Scientist: The target is a lipocalin-like domain-containing protein from a Bacteroidota bacterium, and the binder is a 63-residue miniprotein with two helices.

Target sequence: MKTVRFLLMVVLAASFTSTVSAQKKVDPTGTWAYEASQAPYEYSTGDIVVAKEAKEFTVKMVLGEYEMEADKVDYEKNVLSFEIYIETETVEIELTVAKESMEGTASYSEGTIPITAKKKK

Starting binder: NPIQERIKRIRRRMAKALQEFQKQAKKAKKGEGSKKAIAKRLRQLKAQLRFLRIQLQRAEAQQ

Predicted starting complex, target first:
Amino acid sequence: MKTVRFLLMVVLAASFTSTVSAQKKVDPTGTWAYEASQAPYEYSTGDIVVAKEAKEFTVKMVLGEYEMEADKVDYEKNVLSFEIYIETETVEIELTVAKESMEGTASYSEGTIPITAKKKK
Amino acid sequence: NPIQERIKRIRRRMAKALQEFQKQAKKAKKGEGSKKAIAKRLRQLKAQLRFLRIQLQRAEAQQ
């Protein structure tokens, strides 16, 4: 009885781990058109530009002539995270990256709002 | 009046950015903090103020 329960727990854990490790990598580089309808109007649309320099990713958010360089850029397990300094605040952005889209959140002093993006290239 | 509300919000945000710009400039004069970090922040705030001025002009043209 106890031995069978212990083996089932180990098997389930191994299966879960294998499923997670089998997820496909997605290349986040390129230009993405983002939408954040709950953001202030001036910031509600624009581009997220992801590039790779050496072994590290860089991110810029581009609104017409205005560019905001990201800090603390991290990409692991298809999750792109970074910080943007906007209007005296640090906004934390976290996006789950798929082949043609990204979905996630932007978090700042007023709360957390959804953000989505579609690949342009 | 949604356009008037937007103009009011933009002006408030510009005032806050200008106040922060002046704060960083005072830190630089006093030799406080990292010179590189302060210069980066001043550049960012200057770009934000320029962007907001353009947005304000566009909103005012829509009245």
């Amino acid at each position: 009885m106890k031995t069978v329960r212990f083996l089932l727990m180990v098997v389930l854990a191994a299966s879960f781990t294998s499923t997670v490790s089998a997820q496909k990598k997605v290349d986040p580089t390129g230009t993405w058109a983002y939408e954040a309808s709950q953001a202030p109007y001036e910031y509600s649309t624009g581009d997220i530009v992801v590039a790779k320099e050496a072994k590290e990713f860089t991110v810029k958010m581009v609104l017409g002539e205005y560019e905001m360089e990201a800090d603390k850029v991290d990409y692991e397990k298809n999750v792109l995270s970074f910080e943007i300094y906007i209007e005296t605040e640090t906004v934390e952005i976290e996006l789950t990256v798929a082949k043609e889209s990204m979905e996630g959140t932007a978090s700042y002093s007023e709360g957390t709002i959804p953000i989505t993006a579609k690949k342009k290239k | 009046n949604p356009i008037q509300e937007r103009i009011k919000r933009i002006r408030r945000r510009m005032a806050k950015a200008l106040q922060e710009f002046q704060k960083q400039a005072k830190k630089a004069k006093k030799g406080e903090g990292s010179k590189k970090a302060i210069a980066k922040r001043l550049r960012q705030l200057k770009a934000q103020l320029r962007f907001l001025r353009i947005q304000l002009q566009r909103a005012e043209a829509q009245q």

What is the site like?

Colleague: It is aromatic and acidic. The target's strands supply Leu63, Tyr66 and Tyr85, while its loops supply Pro40, Tyr41, Glu42, Tyr43, Glu65, Asp71, Glu87 and Thr88. Every structure and outcome here is computed, with no measurements behind it.

Scientist: Each round edits the current lead, initially the starting binder. Could Gln48Glu, in helix 2, cost it some grip?

Colleague: Yes, the predicted grip loosens greatly. Gln48 hydrogen-bonds to target Tyr66 and the backbone of Tyr85 and Glu87, whereas the variant has no reliable placement. Glutamate cannot donate those bonds and probably suffers beside Glu87's negative charge.

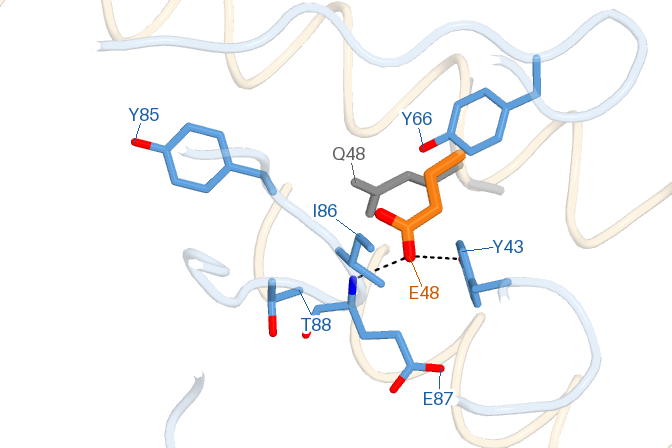
Gln48Glu near target Tyr66, Tyr85 and Glu87, with the old side chain gray, the new one orange and target residues blue. Only one of the repeated predictions is pictured each time, with dashes for its possible hydrogen bonds; a bond that most other predictions lack is treated as absent in the text.

Scientist: Characterise the effect of Leu45His with Gln55Asn, both in helix 2.

Colleague: Favourable: predicted binding improves, and this becomes the current lead. His45 keeps leucine's packing on target Tyr85 and adds a hydrogen bond to it. Asn55 rests against target Glu42 as glutamine did, and binder Arg50 gains a salt bridge to target Glu65. Neither edit can be credited alone.

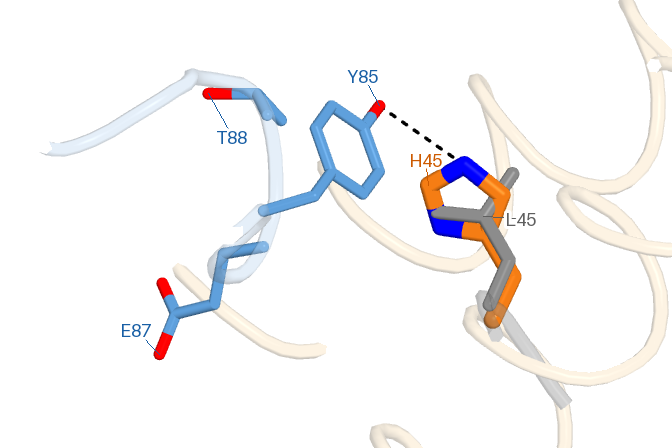
Leu45His beside target Tyr85, Glu87 and Thr88.

Scientist: Is Gln48Ala a tighter or looser binder than the current lead?

Colleague: Tighter, by prediction, so it carries forward. Alanine gives up glutamine's backbone hydrogen bond to target Glu87 and its contact with Ile86, but still touches Glu87. Binder Lys16 now reaches target Thr88. A small side chain may let the helix settle more comfortably.

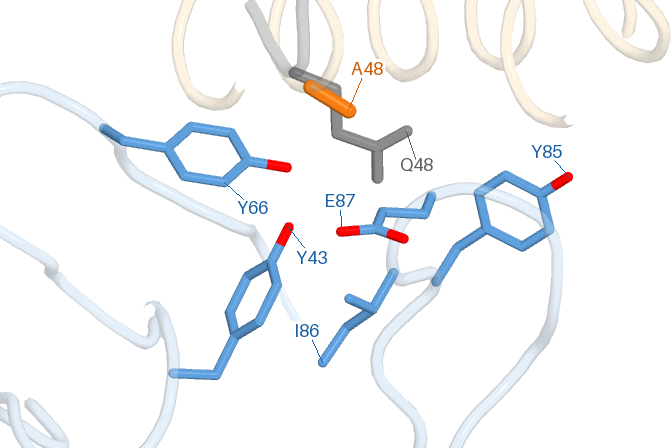
Gln48Ala among target Tyr66, Ile86 and Glu87.

Scientist: Does Asn1Ser with Lys30Arg bind more tightly?

Colleague: No, about as tightly in the model, so the lead stays. Neither position, in the opening loop and helix 1 respectively, makes lasting contact with the target before or after.

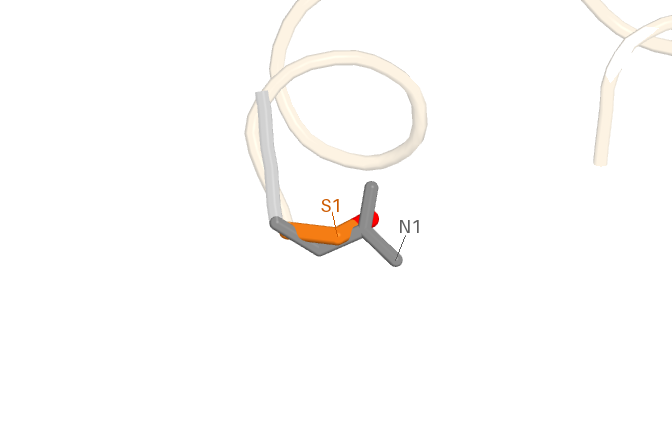
Asn1Ser, with no target residue near enough to draw.

Scientist: What follows from Arg13Tyr in helix 1 with Ala47Gln in helix 2?

Colleague: Decline, and a large predicted one. Arg13 forms salt bridges with target Glu42 and Glu87, while uncharged tyrosine only lies against Tyr43 and Glu87. Gln47 touches target Tyr66 as alanine did, but binder Gln44 and His45 lose contacts with target Tyr85. The missing charge is a plausible cause, though the edits come together.

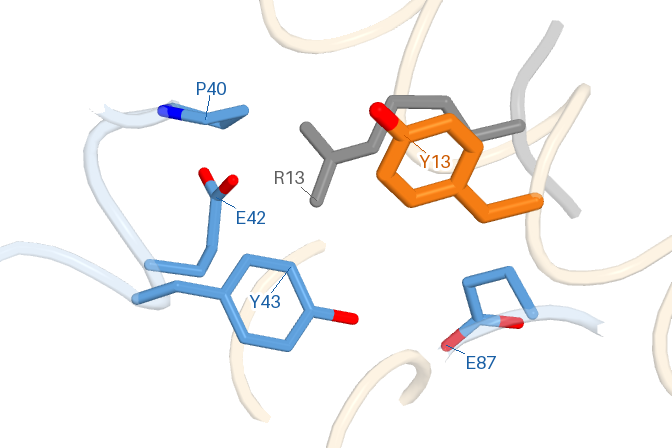
Arg13Tyr near target Glu42, Tyr43 and Glu87.

Scientist: Could Glu20Ala, in helix 1, weaken the hold?

Colleague: No, the computed hold stays much as before, and the lead is unchanged. Glutamate leans on target Thr88, which alanine scarcely reaches, and binder His45 loses its hydrogen bond to target Tyr85. Neither interaction seems essential.

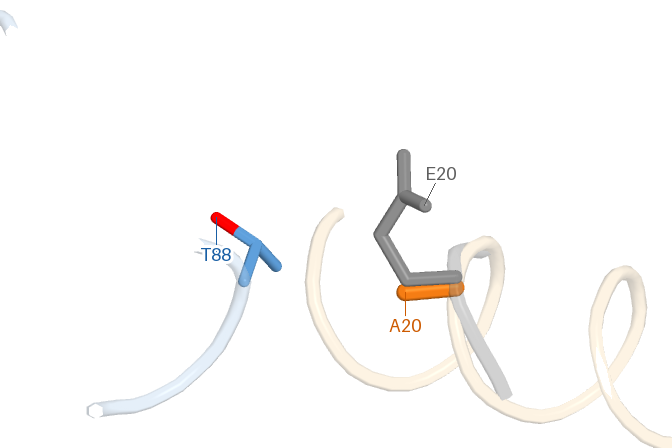
Glu20Ala beside target Thr88.

Scientist: How would you characterise Ala17Val in helix 1 with Ala47Gly in helix 2?

Colleague: Favourable: modelled binding improves, giving a new lead. Ala17 only grazes target Glu87 and Thr88, whereas the larger valine packs against Glu87. Glycine nearly gives up alanine's contact with target Tyr66, and binder Lys16 leaves Thr88. Valine may fill a gap, but its share is not isolated.

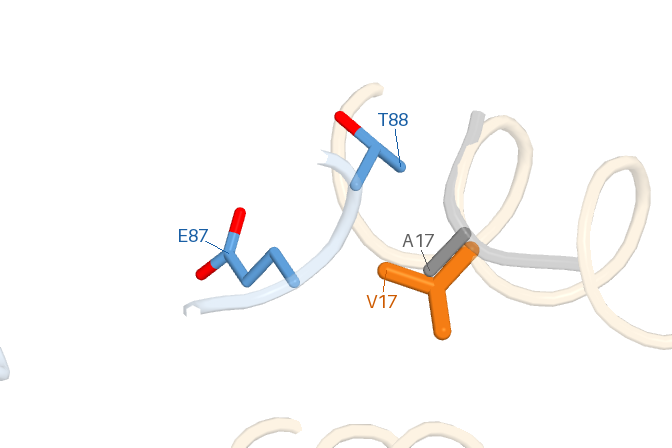
Ala17Val beside target Glu87 and Thr88.

Scientist: Tighter or looser with Ile10Gln in helix 1 and Arg50Glu in helix 2?

Colleague: Looser, the prediction says. Gln10 keeps isoleucine's contact with target Glu42 and adds a hydrogen bond, but binder Arg6 loses its salt bridge there. Reversing the charge at 50 removes the bridge to target Glu65. Those lost charge pairs probably outweigh the gain.

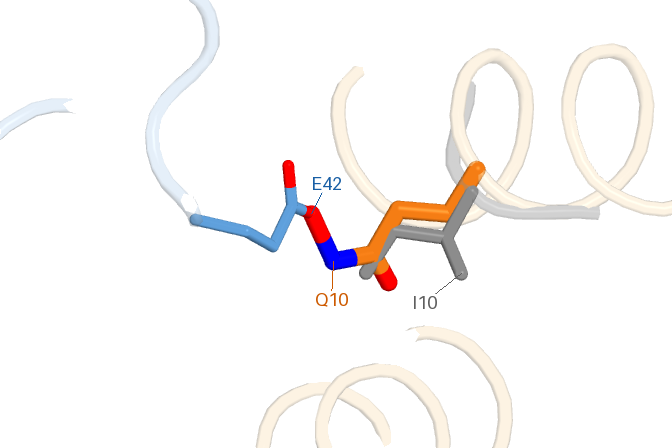
Ile10Gln beside target Glu42.

Scientist: Does Ala48Tyr with Leu52Trp, both in helix 2, bind more tightly?

Colleague: No, far less tightly in the model. The original residues touch only target Glu87. Tyr48 spreads onto target Tyr43, Tyr66, Met68, Tyr85 and Ile86, and Trp52 reaches Glu42 and Tyr43 and hydrogen-bonds to Glu87. However, binder Ile10 loses its packing on Glu42 and Arg13 its bridge to it. The added bulk may displace helix 1.

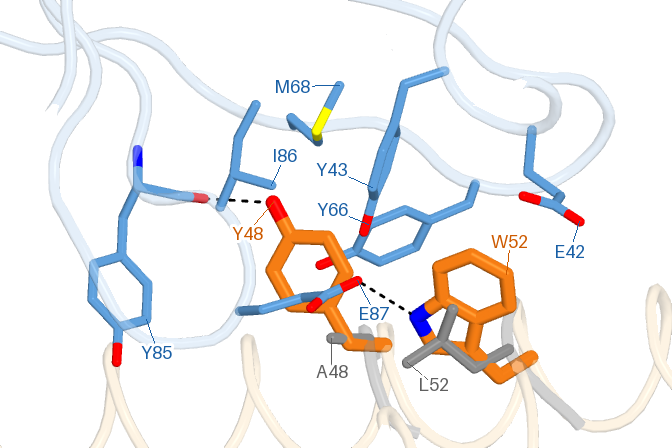
Ala48Tyr and Leu52Trp among target Glu42, Tyr43, Tyr66, Tyr85 and Glu87.

Scientist: Briefly, what is the binding consequence of Gly47Ser?

Colleague: Essentially none is predicted, so glycine stays. Serine restores packing on target Tyr66, while binder Ala48 slips off target Glu87. Position 47 seems to tolerate either small residue.

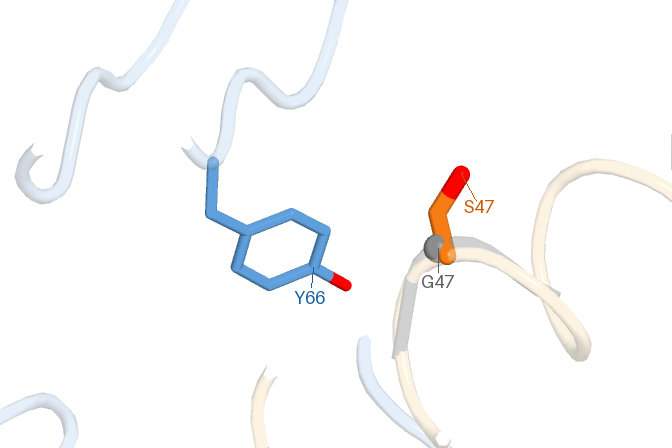
Gly47Ser beside target Tyr66.

Scientist: Could Lys40Tyr with Gln44Trp, in helix 2, cost some grip?

Colleague: Yes, the predicted grip loosens sharply. In the lead, Lys40 pairs with target Asp71 and Gln44 lies against Tyr85. The variant's position is too uncertain to read contacts from, so lost charge and crowding are only possible explanations.

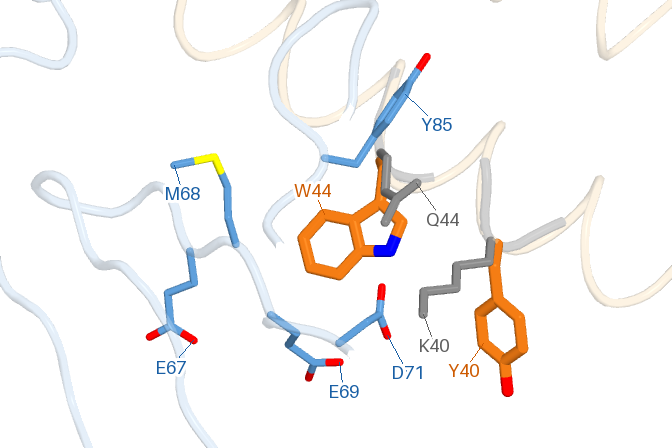
Gln44Trp and Lys40Tyr, laid onto the earlier design's pose, near target Glu69, Asp71 and Tyr85.

Scientist: What is the effect of Lys40Tyr paired with Ile10Val?

Colleague: Unfavourable: computed binding suffers. Tyr40 trades the bridge to target Asp71 for packing and backbone hydrogen bonds at Glu69 and Tyr85, and binder Arg43 pairs with Glu69. The shorter Val10 hardly reaches target Glu42. Either loss could be responsible.

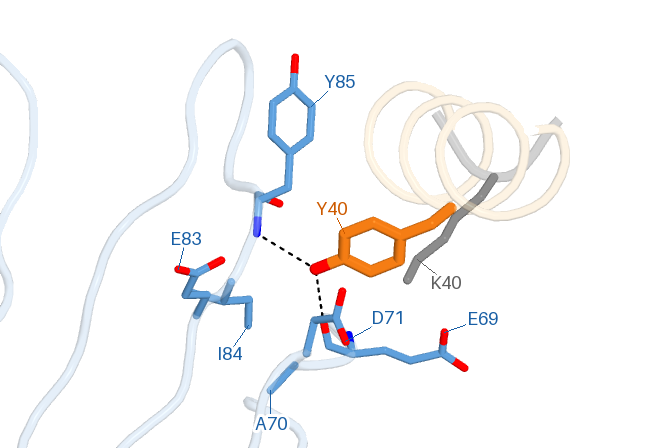
Lys40Tyr near target Glu69, Asp71 and Tyr85.

Scientist: Is Phe51Ile, in helix 2, tighter or looser?

Colleague: Looser, as modelled. The phenylalanine ring nestles among target Glu42, Tyr43, Leu63 and Tyr66. Isoleucine misses Leu63, and binder Ile10 and Arg13 lose packing on target Glu42 and Glu87 respectively. This hollow appears to need the ring's reach.

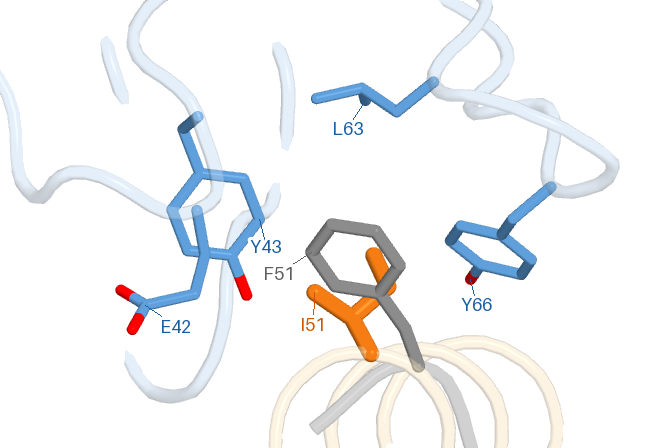
Phe51Ile among target Glu42, Tyr43, Leu63 and Tyr66.

Scientist: Does Gln44Glu bind more tightly than the current lead?

Colleague: No, predicted affinity is about equal, and glutamine stays. The similarly shaped glutamate still lies against target Tyr85. It brings negative charge close to target Asp71, apparently at little cost.

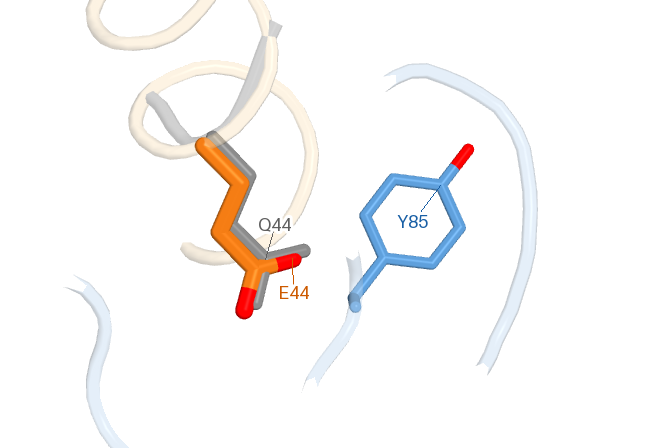
Gln44Glu beside target Tyr85.

Scientist: A verdict on Ala48Met?

Colleague: Decline, by prediction. Methionine extends beyond alanine's contact with target Glu87 to Tyr43, Tyr66 and Ile86, so the contacts alone don't explain it. With glutamine, glutamate and tyrosine also present in poorer designs, I infer that space here is limited.

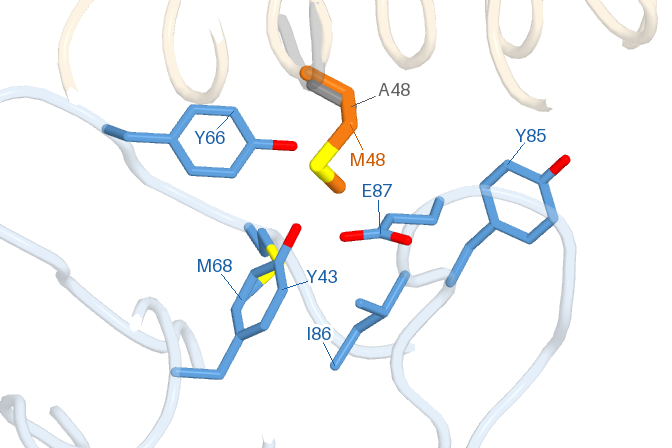
Ala48Met among target Tyr43, Tyr66, Ile86 and Glu87.

Scientist: Could Arg13Tyr with Arg41Phe, in helix 2, loosen the hold?

Colleague: Yes, the modelled hold weakens greatly. Tyr13 touches target Pro40 and Glu87 but forfeits arginine's salt bridges. Phe41 loses arginine's contact with target Tyr85, and binder Gln44 and His45 lose packing and hydrogen bonding there. New bridges, from binder Arg9 to target Glu42 and binder Arg43 to Glu69, evidently don't compensate.

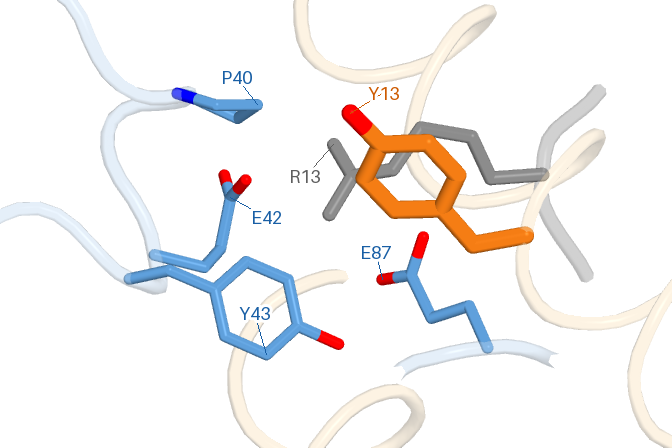
Arg13Tyr near target Pro40, Glu42 and Glu87.

Scientist: Characterise Arg13Lys with Phe51Leu.

Colleague: Unfavourable: predicted binding suffers badly. Lysine preserves the bridges to target Glu42 and Glu87, but leucine keeps only Tyr43 and Tyr66, missing Leu63 and Glu42. Binder Arg6 also loses its bridge to Glu42. Losing the ring fits the Phe51Ile result, though lysine may contribute.

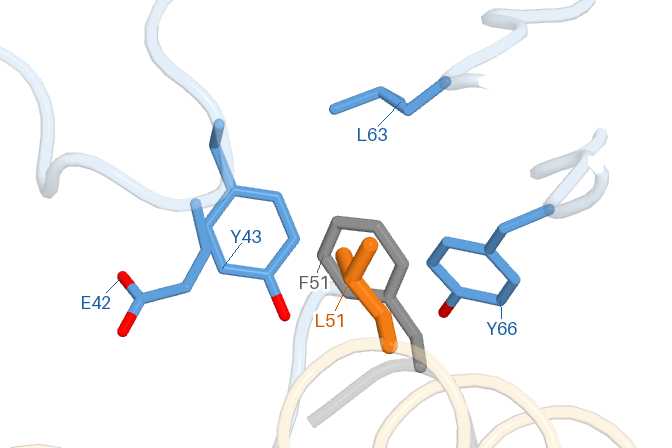
Phe51Leu among target Glu42, Tyr43, Leu63 and Tyr66.

Scientist: Which design is best overall?

Colleague: The one carrying Ala17Val, Leu45His, Ala47Gly, Gln48Ala and Gln55Asn. It is predicted to bind far better than the start, with a confidently modelled interface.

Final binder: NPIQERIKRIRRRMAKVLQEFQKQAKKAKKGEGSKKAIAKRLRQHKGALRFLRINLQRAEAQQ

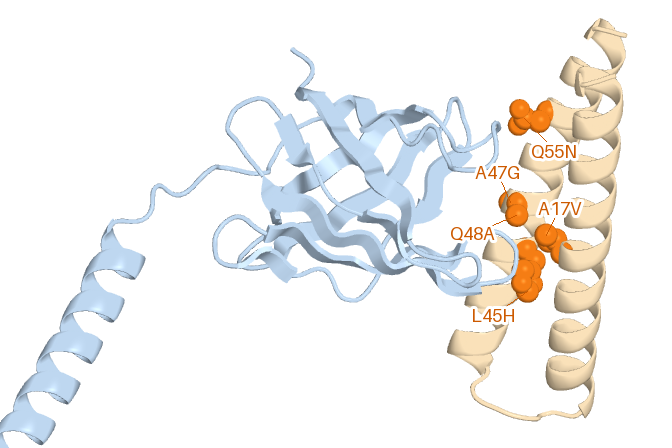
The final complex, with the target pale blue, the binder pale orange and side chains differing from the start as orange spheres.

Scientist: What does this target want from a binder?

Colleague: The predictions favor positive side chains facing its acids: binder Arg6 at Glu42, Arg13 between Glu42 and Glu87, Lys40 at Asp71 and Arg50 at Glu65. That evidence comes from paired edits and contacts. The clearest preferences, from single edits, are an aromatic Phe51 reaching target Leu63 and a small Ala48 beside target Glu87.

They also favor designs with binder Arg41, Gln44 and His45 around target Tyr85, modest hydrophobic residues at 10 and 17, and a small one at 47. Binder positions 1, 20 and 30 look forgiving. Avoid acid or bulk at 48, shrinking the ring at 51, and trading salt bridges for aromatic packing, since extra contacts often fail to improve predicted binding here.